# Designing a minibinder for a DUF5625 protein

An isoleucine in one of the target's β-strands sat where several parts of this binder met. A binder loop hydrogen-bonded to its backbone, while side chains from two helices gathered around it. The target was a DUF5625 domain-containing protein from Methylococcales, and the binder was a helical, 71-residue minibinder.

Target sequence: MAMLTVEIAMQQVFNQRIQRVLNKNVLMLWGLFMYLTGCSSFNNTIIKMPIALHQAGSVTEADFNIAQDDRITLRLRFFVNDQGHRDRLLFFLDSPEKNKISVPLKIQITQHIGSKNVSILERIYSVPGLFGIAENFFDIKIDDLTIKSGKYRIRLETIEEFPELSDTKVEFGVYYIRPPIM

Starting binder: DEDRKFLKNILSIMNYTDKNGFIDFDYLKYKAKSEKEYEYLKELAKFVANIFYKSKEEYKELKEQIEKVLA

A model of the two together, with the target as the first chain:
Amino acid sequence: MAMLTVEIAMQQVFNQRIQRVLNKNVLMLWGLFMYLTGCSSFNNTIIKMPIALHQAGSVTEADFNIAQDDRITLRLRFFVNDQGHRDRLLFFLDSPEKNKISVPLKIQITQHIGSKNVSILERIYSVPGLFGIAENFFDIKIDDLTIKSGKYRIRLETIEEFPELSDTKVEFGVYYIRPPIM
Amino acid sequence: DEDRKFLKNILSIMNYTDKNGFIDFDYLKYKAKSEKEYEYLKELAKFVANIFYKSKEEYKELKEQIEKVLA
């Protein structure tokens, strides 16, 4: 509740400043030019898979390949349903330490080298704070990794039950880290 | 001046979002010159994203107004 109140107050401050600055410049026009925005699709995705983050003990696994030594990022994507859900979700994600929200997620990555499987990551993460914002989703960055070319398997396991997220579509993704489109 | 910088920051966030489909905090961290500015830009990004979610029409009108002021 305190964090939501602060967010509302900050939005009001920004809105008041925008109005003051725009009013100084006597803005009266709007362009009727319809400029169709193309959704830019940046295909740096290695894996995207649904995850039942609200259920304890849910397991999701996938294989993936890395063509050459690279950097990758592990992320969660929380999809927004409506304004009330958006406000609640933002409250949970923006400051998890302040809101005492800890969503544990076990992640294991193994590399297949010949006949051997070598563990390169095995860690329980506490889902961290907000990393990215879009119209219809919020992104959380779990971790960034330097990774060698090869064949890999990733295994995700949820640990605790979170009924608060039962109405929330959550997607786990592995992406190449690439410069954004400027 | 400070008002133009404020509007330029908003427009930068809007342009990034329109091209990439979202705003990420790594971009804001790269853009920021201090930890304080980074925290400020994060709050600004939440504000911009909330406008876009509430009304795409308001978002477009605001962007056009800012572009005219900065032209």

That isoleucine was the target's I133. Elsewhere, the binder covered a target helix bearing F14 and I18, reached toward Q83 and R86, and touched the end of the chain at I181 and M182. Each mutation was made in the best design so far, called the template, and compared with it. All structures and mutational effects here came from computer prediction rather than experiment.

## Y53M

Y53M, in the binder's third helix, was predicted to weaken binding. The tyrosine had rested against the target's V80, D82, Q83 and R86 and hydrogen-bonded to the D82 backbone. Methionine offers neither a flat ring nor a hydroxyl, but this mutant could not be placed reliably on the target, so its contacts were unknown.

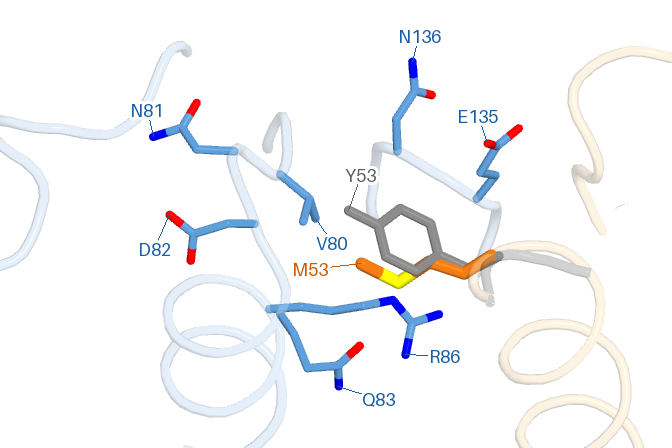
Y53M near the target's V80, D82, Q83 and R86, with the old side chain in gray, the new one in orange and target residues in blue. These views use one predicted model apiece and draw its polar contacts as dashes; the text counts only contacts that most of the models share.

## F22M

Predicted affinity increased greatly with F22M, in the loop after the binder's first helix. Phenylalanine had touched only the target's A134. Methionine kept that contact and added F131, G132 and D139, probably because a flexible chain could settle along the strands where a rigid ring could not. This mutant became the template.

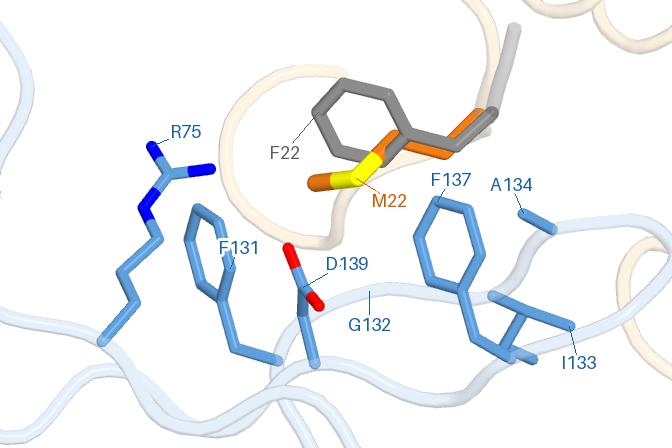
F22M beside the target's F131, G132, A134 and D139.

## K56H

K56H, in the fourth helix, was predicted to stabilize the complex. Lysine's salt bridge to the target's E135 gave way to a hydrogen bond and close packing with the same residue, and the binder's Y53 now touched E135 too. A compact polar ring may have fitted this loop better than a long charged chain, although small contacts came and went elsewhere. H56 joined M22 in the template.

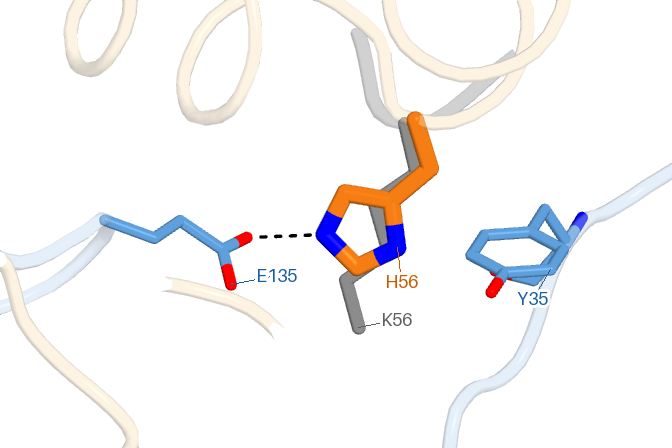
K56H with the target's E135 and Y35.

## F6W

Enlarging a first-helix ring with F6W was predicted to destabilize the complex. Phenylalanine had lain against the target's R17 and I18, whereas tryptophan found no lasting partner. The binder also lost its D3 salt bridge to K24, its I10 contact with I18 and its Y40 contact with F14. The larger ring may have disturbed how the binder sat on this target helix.

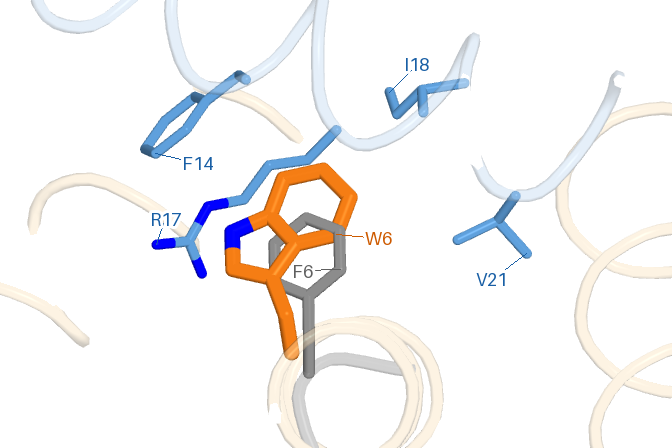
F6W next to the target's F14, R17, I18 and V21.

## K19S

K19S, late in the first helix, brought a large decrease in predicted affinity. Lysine had stretched along the target's I181 and M182 and hydrogen-bonded to the M182 backbone. Serine was plausibly too short to cover that surface, though the mutant gave no trustworthy pose in which to check.

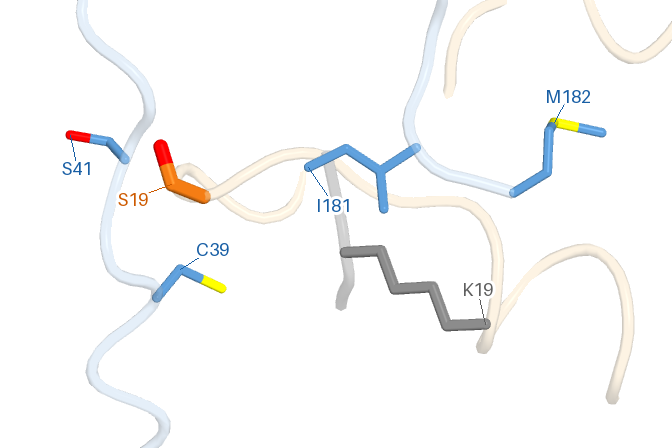
K19S, laid onto the earlier design's pose, near the target's I181 and M182.

## F52L

F52L, in the third helix, was predicted to strengthen binding. Both side chains leaned on the target's E135. Elsewhere, the binder's N50 regained contact with R86, while M22 let go of F137. The smaller leucine may have been easier to accommodate, but these contacts did not clearly explain the gain. The template now carried M22, L52 and H56.

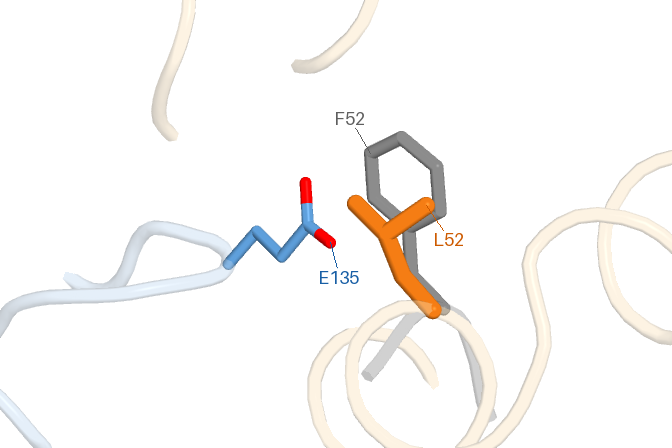
F52L beside the target's E135.

## E61I

Predicted affinity was essentially unchanged by E61I, in the fourth helix. Neither residue made steady contact with the target, so the added hydrophobic surface apparently had nothing to cover. The binder's K68 also slipped off the target's L29. The template kept its glutamate.

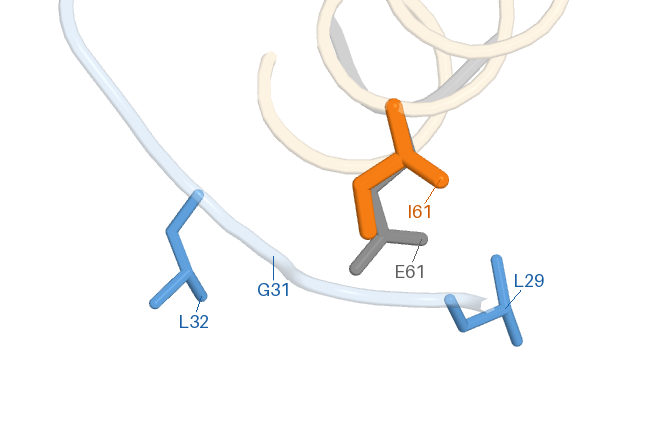
E61I with the target's L29, G31 and L32.

## K19R

K19R made no appreciable difference to predicted binding. Arginine, also long and positively charged, reproduced lysine's contacts with the target's I181 and M182, including the backbone hydrogen bond. With nothing gained, lysine stayed.

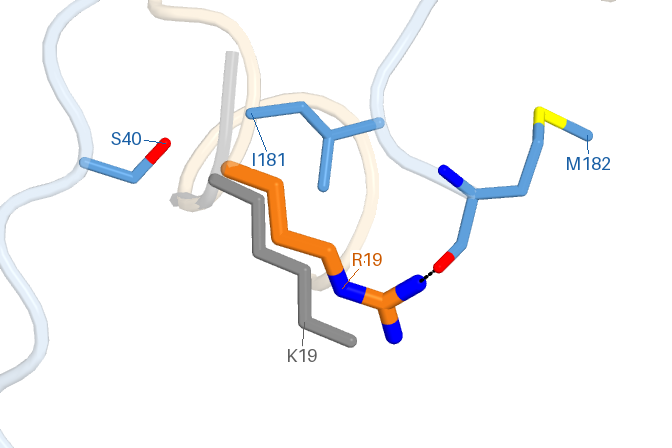
K19R near the target's S40, I181 and M182.

## K19L

K19L also left predicted affinity about level, and was not adopted. Leucine held on to the target's I181 but gave up M182 and the hydrogen bond, so neither that bond nor the positive charge seemed essential. Lysine, arginine and leucine all offer a stretch of hydrocarbon that serine lacks, which suggested that covering I181 was what counted.

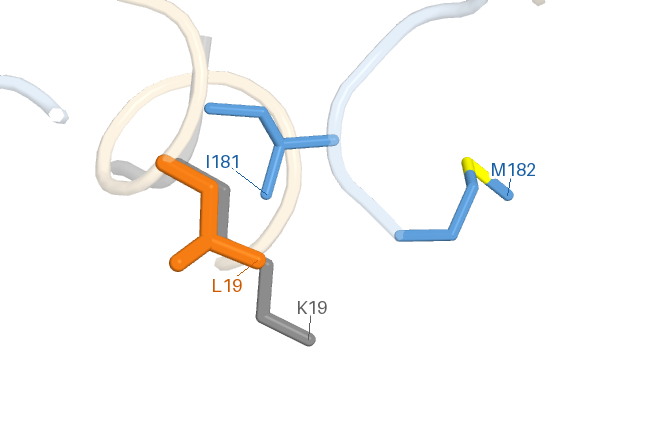
K19L with the target's I181 and M182.

## F25Y

F25Y, in the second helix, was predicted to be roughly neutral. Tyrosine retained the contacts with the target's L130 and F131 and the backbone hydrogen bond to F131, but lost I133. Its hydroxyl found no hydrogen-bonding partner on the target, and the template kept phenylalanine.

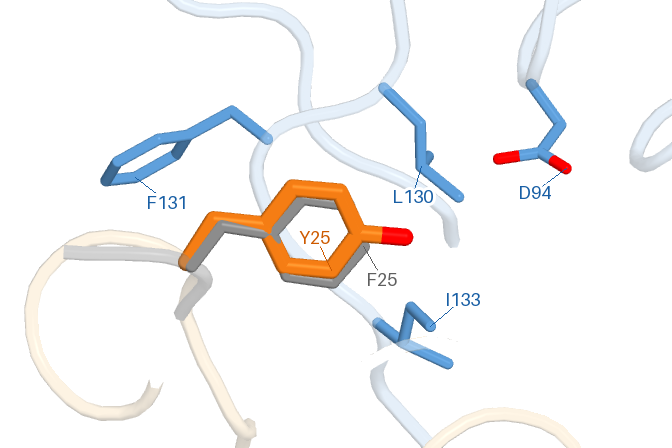
F25Y among the target's D94, L130, F131 and I133.

## Y53F

Removing a hydroxyl with Y53F was predicted to weaken binding. The ring still met the target's V80, D82, Q83 and R86, but the hydrogen bond to the D82 backbone disappeared, along with the E135 contact. Since the two side chains differ only by that hydroxyl, it probably helped anchor the ring in this polar patch.

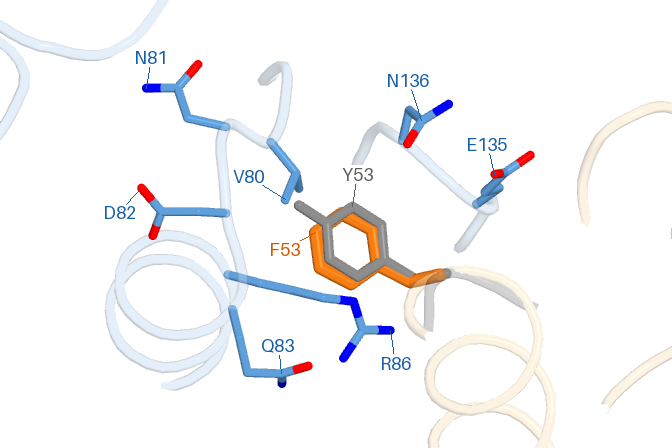
Y53F with the target's V80, D82, Q83, R86 and E135.

## I23V

The predicted stability of the complex hardly moved with I23V, in the binder's loop. The shorter valine no longer reached the side of the target's I133, and the binder's N50 lost some contact with Q11 and R86. However, the backbone-to-backbone hydrogen bond with I133 survived, and it may have mattered more than side-chain length. Isoleucine remained in the template.

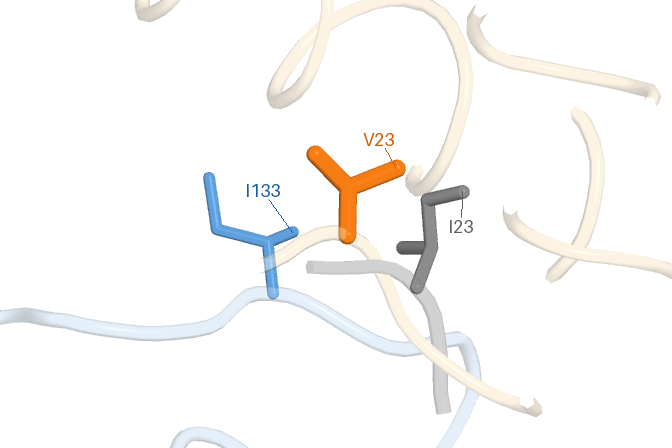
I23V beside the target's I133.

## Y53T

Y53T was predicted to destabilize the complex severely. Threonine hydrogen-bonded to the target's E135 backbone but abandoned V80, D82, Q83 and R86, and the binder's N50 lost its hydrogen bonds to Q11 and R86. A hydroxyl on a short side chain was no substitute. Together with the methionine and phenylalanine mutants, this suggested that the site needed both tyrosine's ring and its polar tip.

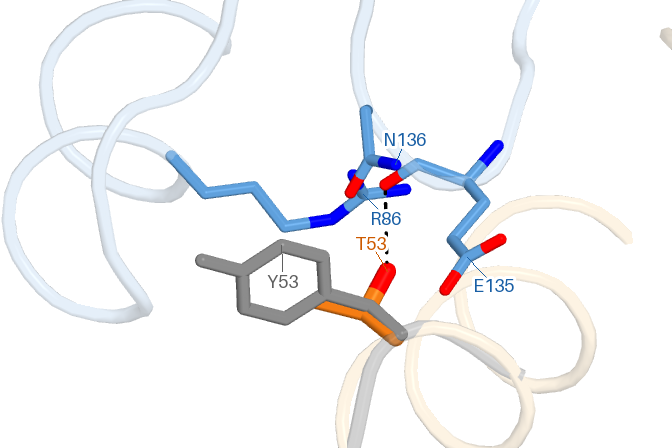
Y53T, with the old binder laid onto the new pose, near the target's R86, E135 and N136.

## E57Q

Neutralizing a fourth-helix charge with E57Q had little effect on predicted affinity, and the mutant was set aside. Neither residue engaged the target consistently. The binder's N50 again lost its hydrogen bond to Q11, so that loss alone was unlikely to explain the Y53T result.

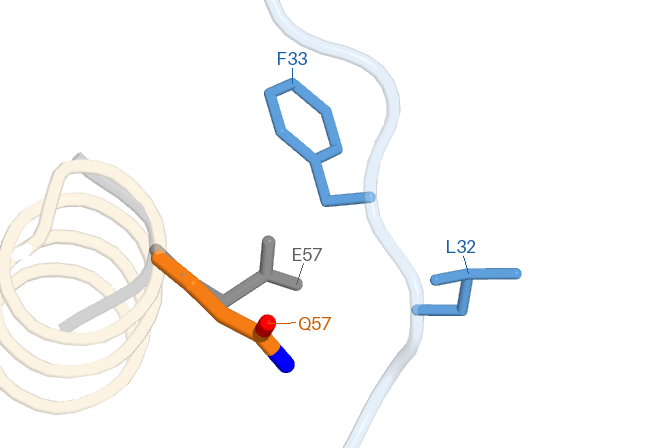
E57Q with the target's L32 and F33.

## D3G

D3G, near the binder's N-terminus, was predicted neither to strengthen nor to weaken binding. Glycine gave up salt bridges to the target's R17 and K24 and a contact with V21. The pose shifted, and the binder's F6 and L7 also came away from that helix. The contacts did not explain why this cost so little, and they cast doubt on blaming F6W simply on lost contacts in this corner. The template kept D3.

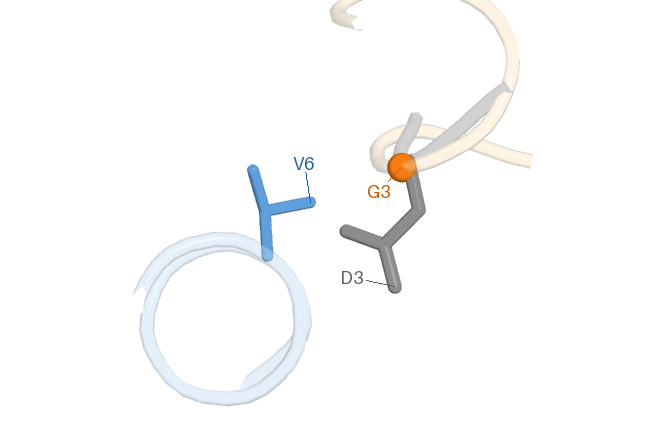
D3G, with the old binder laid onto the new pose, and the target's V6.

## K68E

Reversing a charge with K68E, late in the fourth helix, left the complex about as stable in the prediction. Lysine's contact with the target's L29 vanished, as did the binder's D3 salt bridge to K24. Both appeared dispensable, but the mutant offered no advantage and was dropped.

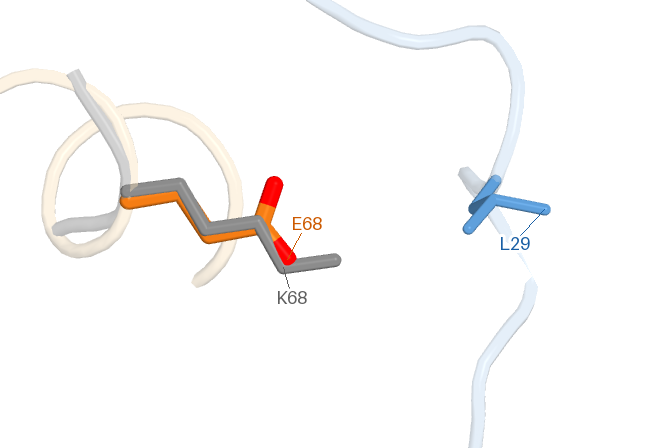
K68E near the target's L29.

## K46Y

Predicted affinity decreased sharply with K46Y, in the third helix. Lysine had run past the target's L90 and I133 to form a salt bridge with D94. Tyrosine kept those hydrophobic contacts and added L130, but offered D94 only a hydrogen bond. Losing a positive charge beside the target's acidic D94 and the binder's own E43 was a likely cause, though the ring's bulk may have contributed.

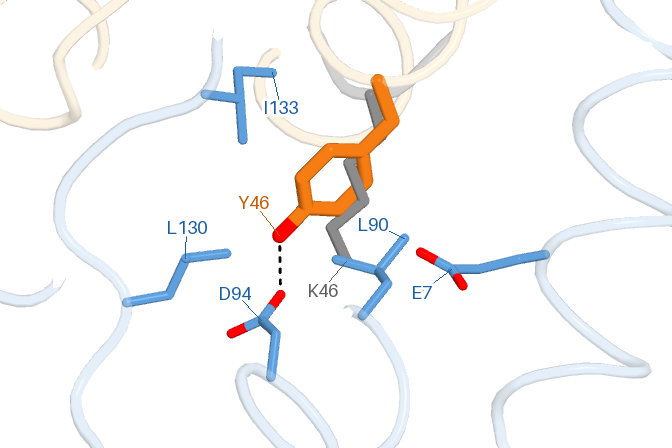
K46Y among the target's E7, L90, D94, L130 and I133.

## E64F

E64F, in the fourth helix, produced no clear change in predicted binding. Glutamate had made no steady target contact, while phenylalanine reached the target's L29. As with K68E, touching this loop residue seemed to count for little, and the mutation was not kept.

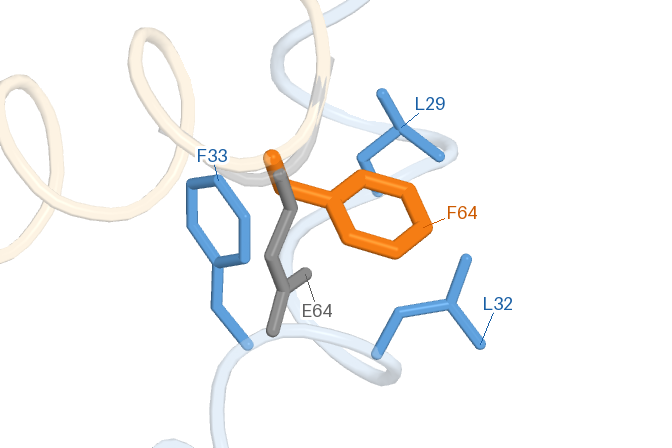
E64F with the target's L29, L32 and F33.

## The final design

The best design combined F22M, K56H and F52L. It had a confidently modelled interface and was predicted to bind far more strongly than the starting binder.

Final sequence: DEDRKFLKNILSIMNYTDKNGMIDFDYLKYKAKSEKEYEYLKELAKFVANILYKSHEEYKELKEQIEKVLA

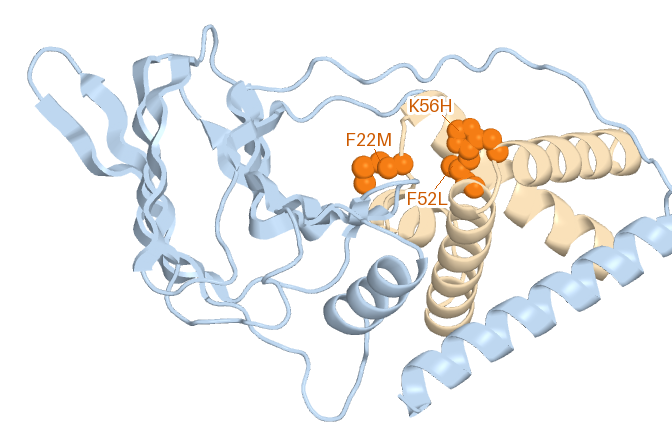
The final complex, with the target in pale blue, the binder in pale orange and the side chains that differ from the start as orange spheres.

## What this target wants

The predictions favored a binder that followed the target's strand from F131 to I133, with backbone hydrogen bonds from binder positions 23 and 25 and a flexible methionine at 22 lying alongside. Next to the target's E135, they preferred leucine to phenylalanine at binder position 52, and histidine to lysine at 56.

Binder position 53 did best with tyrosine, its ring against V80, Q83 and R86 and its hydroxyl within reach of the D82 backbone. Position 46 favored lysine paired with the target's D94, and position 19 a side chain with enough hydrocarbon to cover I181. The binder's F47 lay across the target's F14 and I18, but was never varied.

The predictions argued against serine at 19, tryptophan at 6, tyrosine at 46 and every replacement tried at 53. Extra hydrophobic groups or altered charges at 57, 61, 64 and 68 brought no predicted benefit. The gains all came from refining side chains that already faced the target between F131 and E135.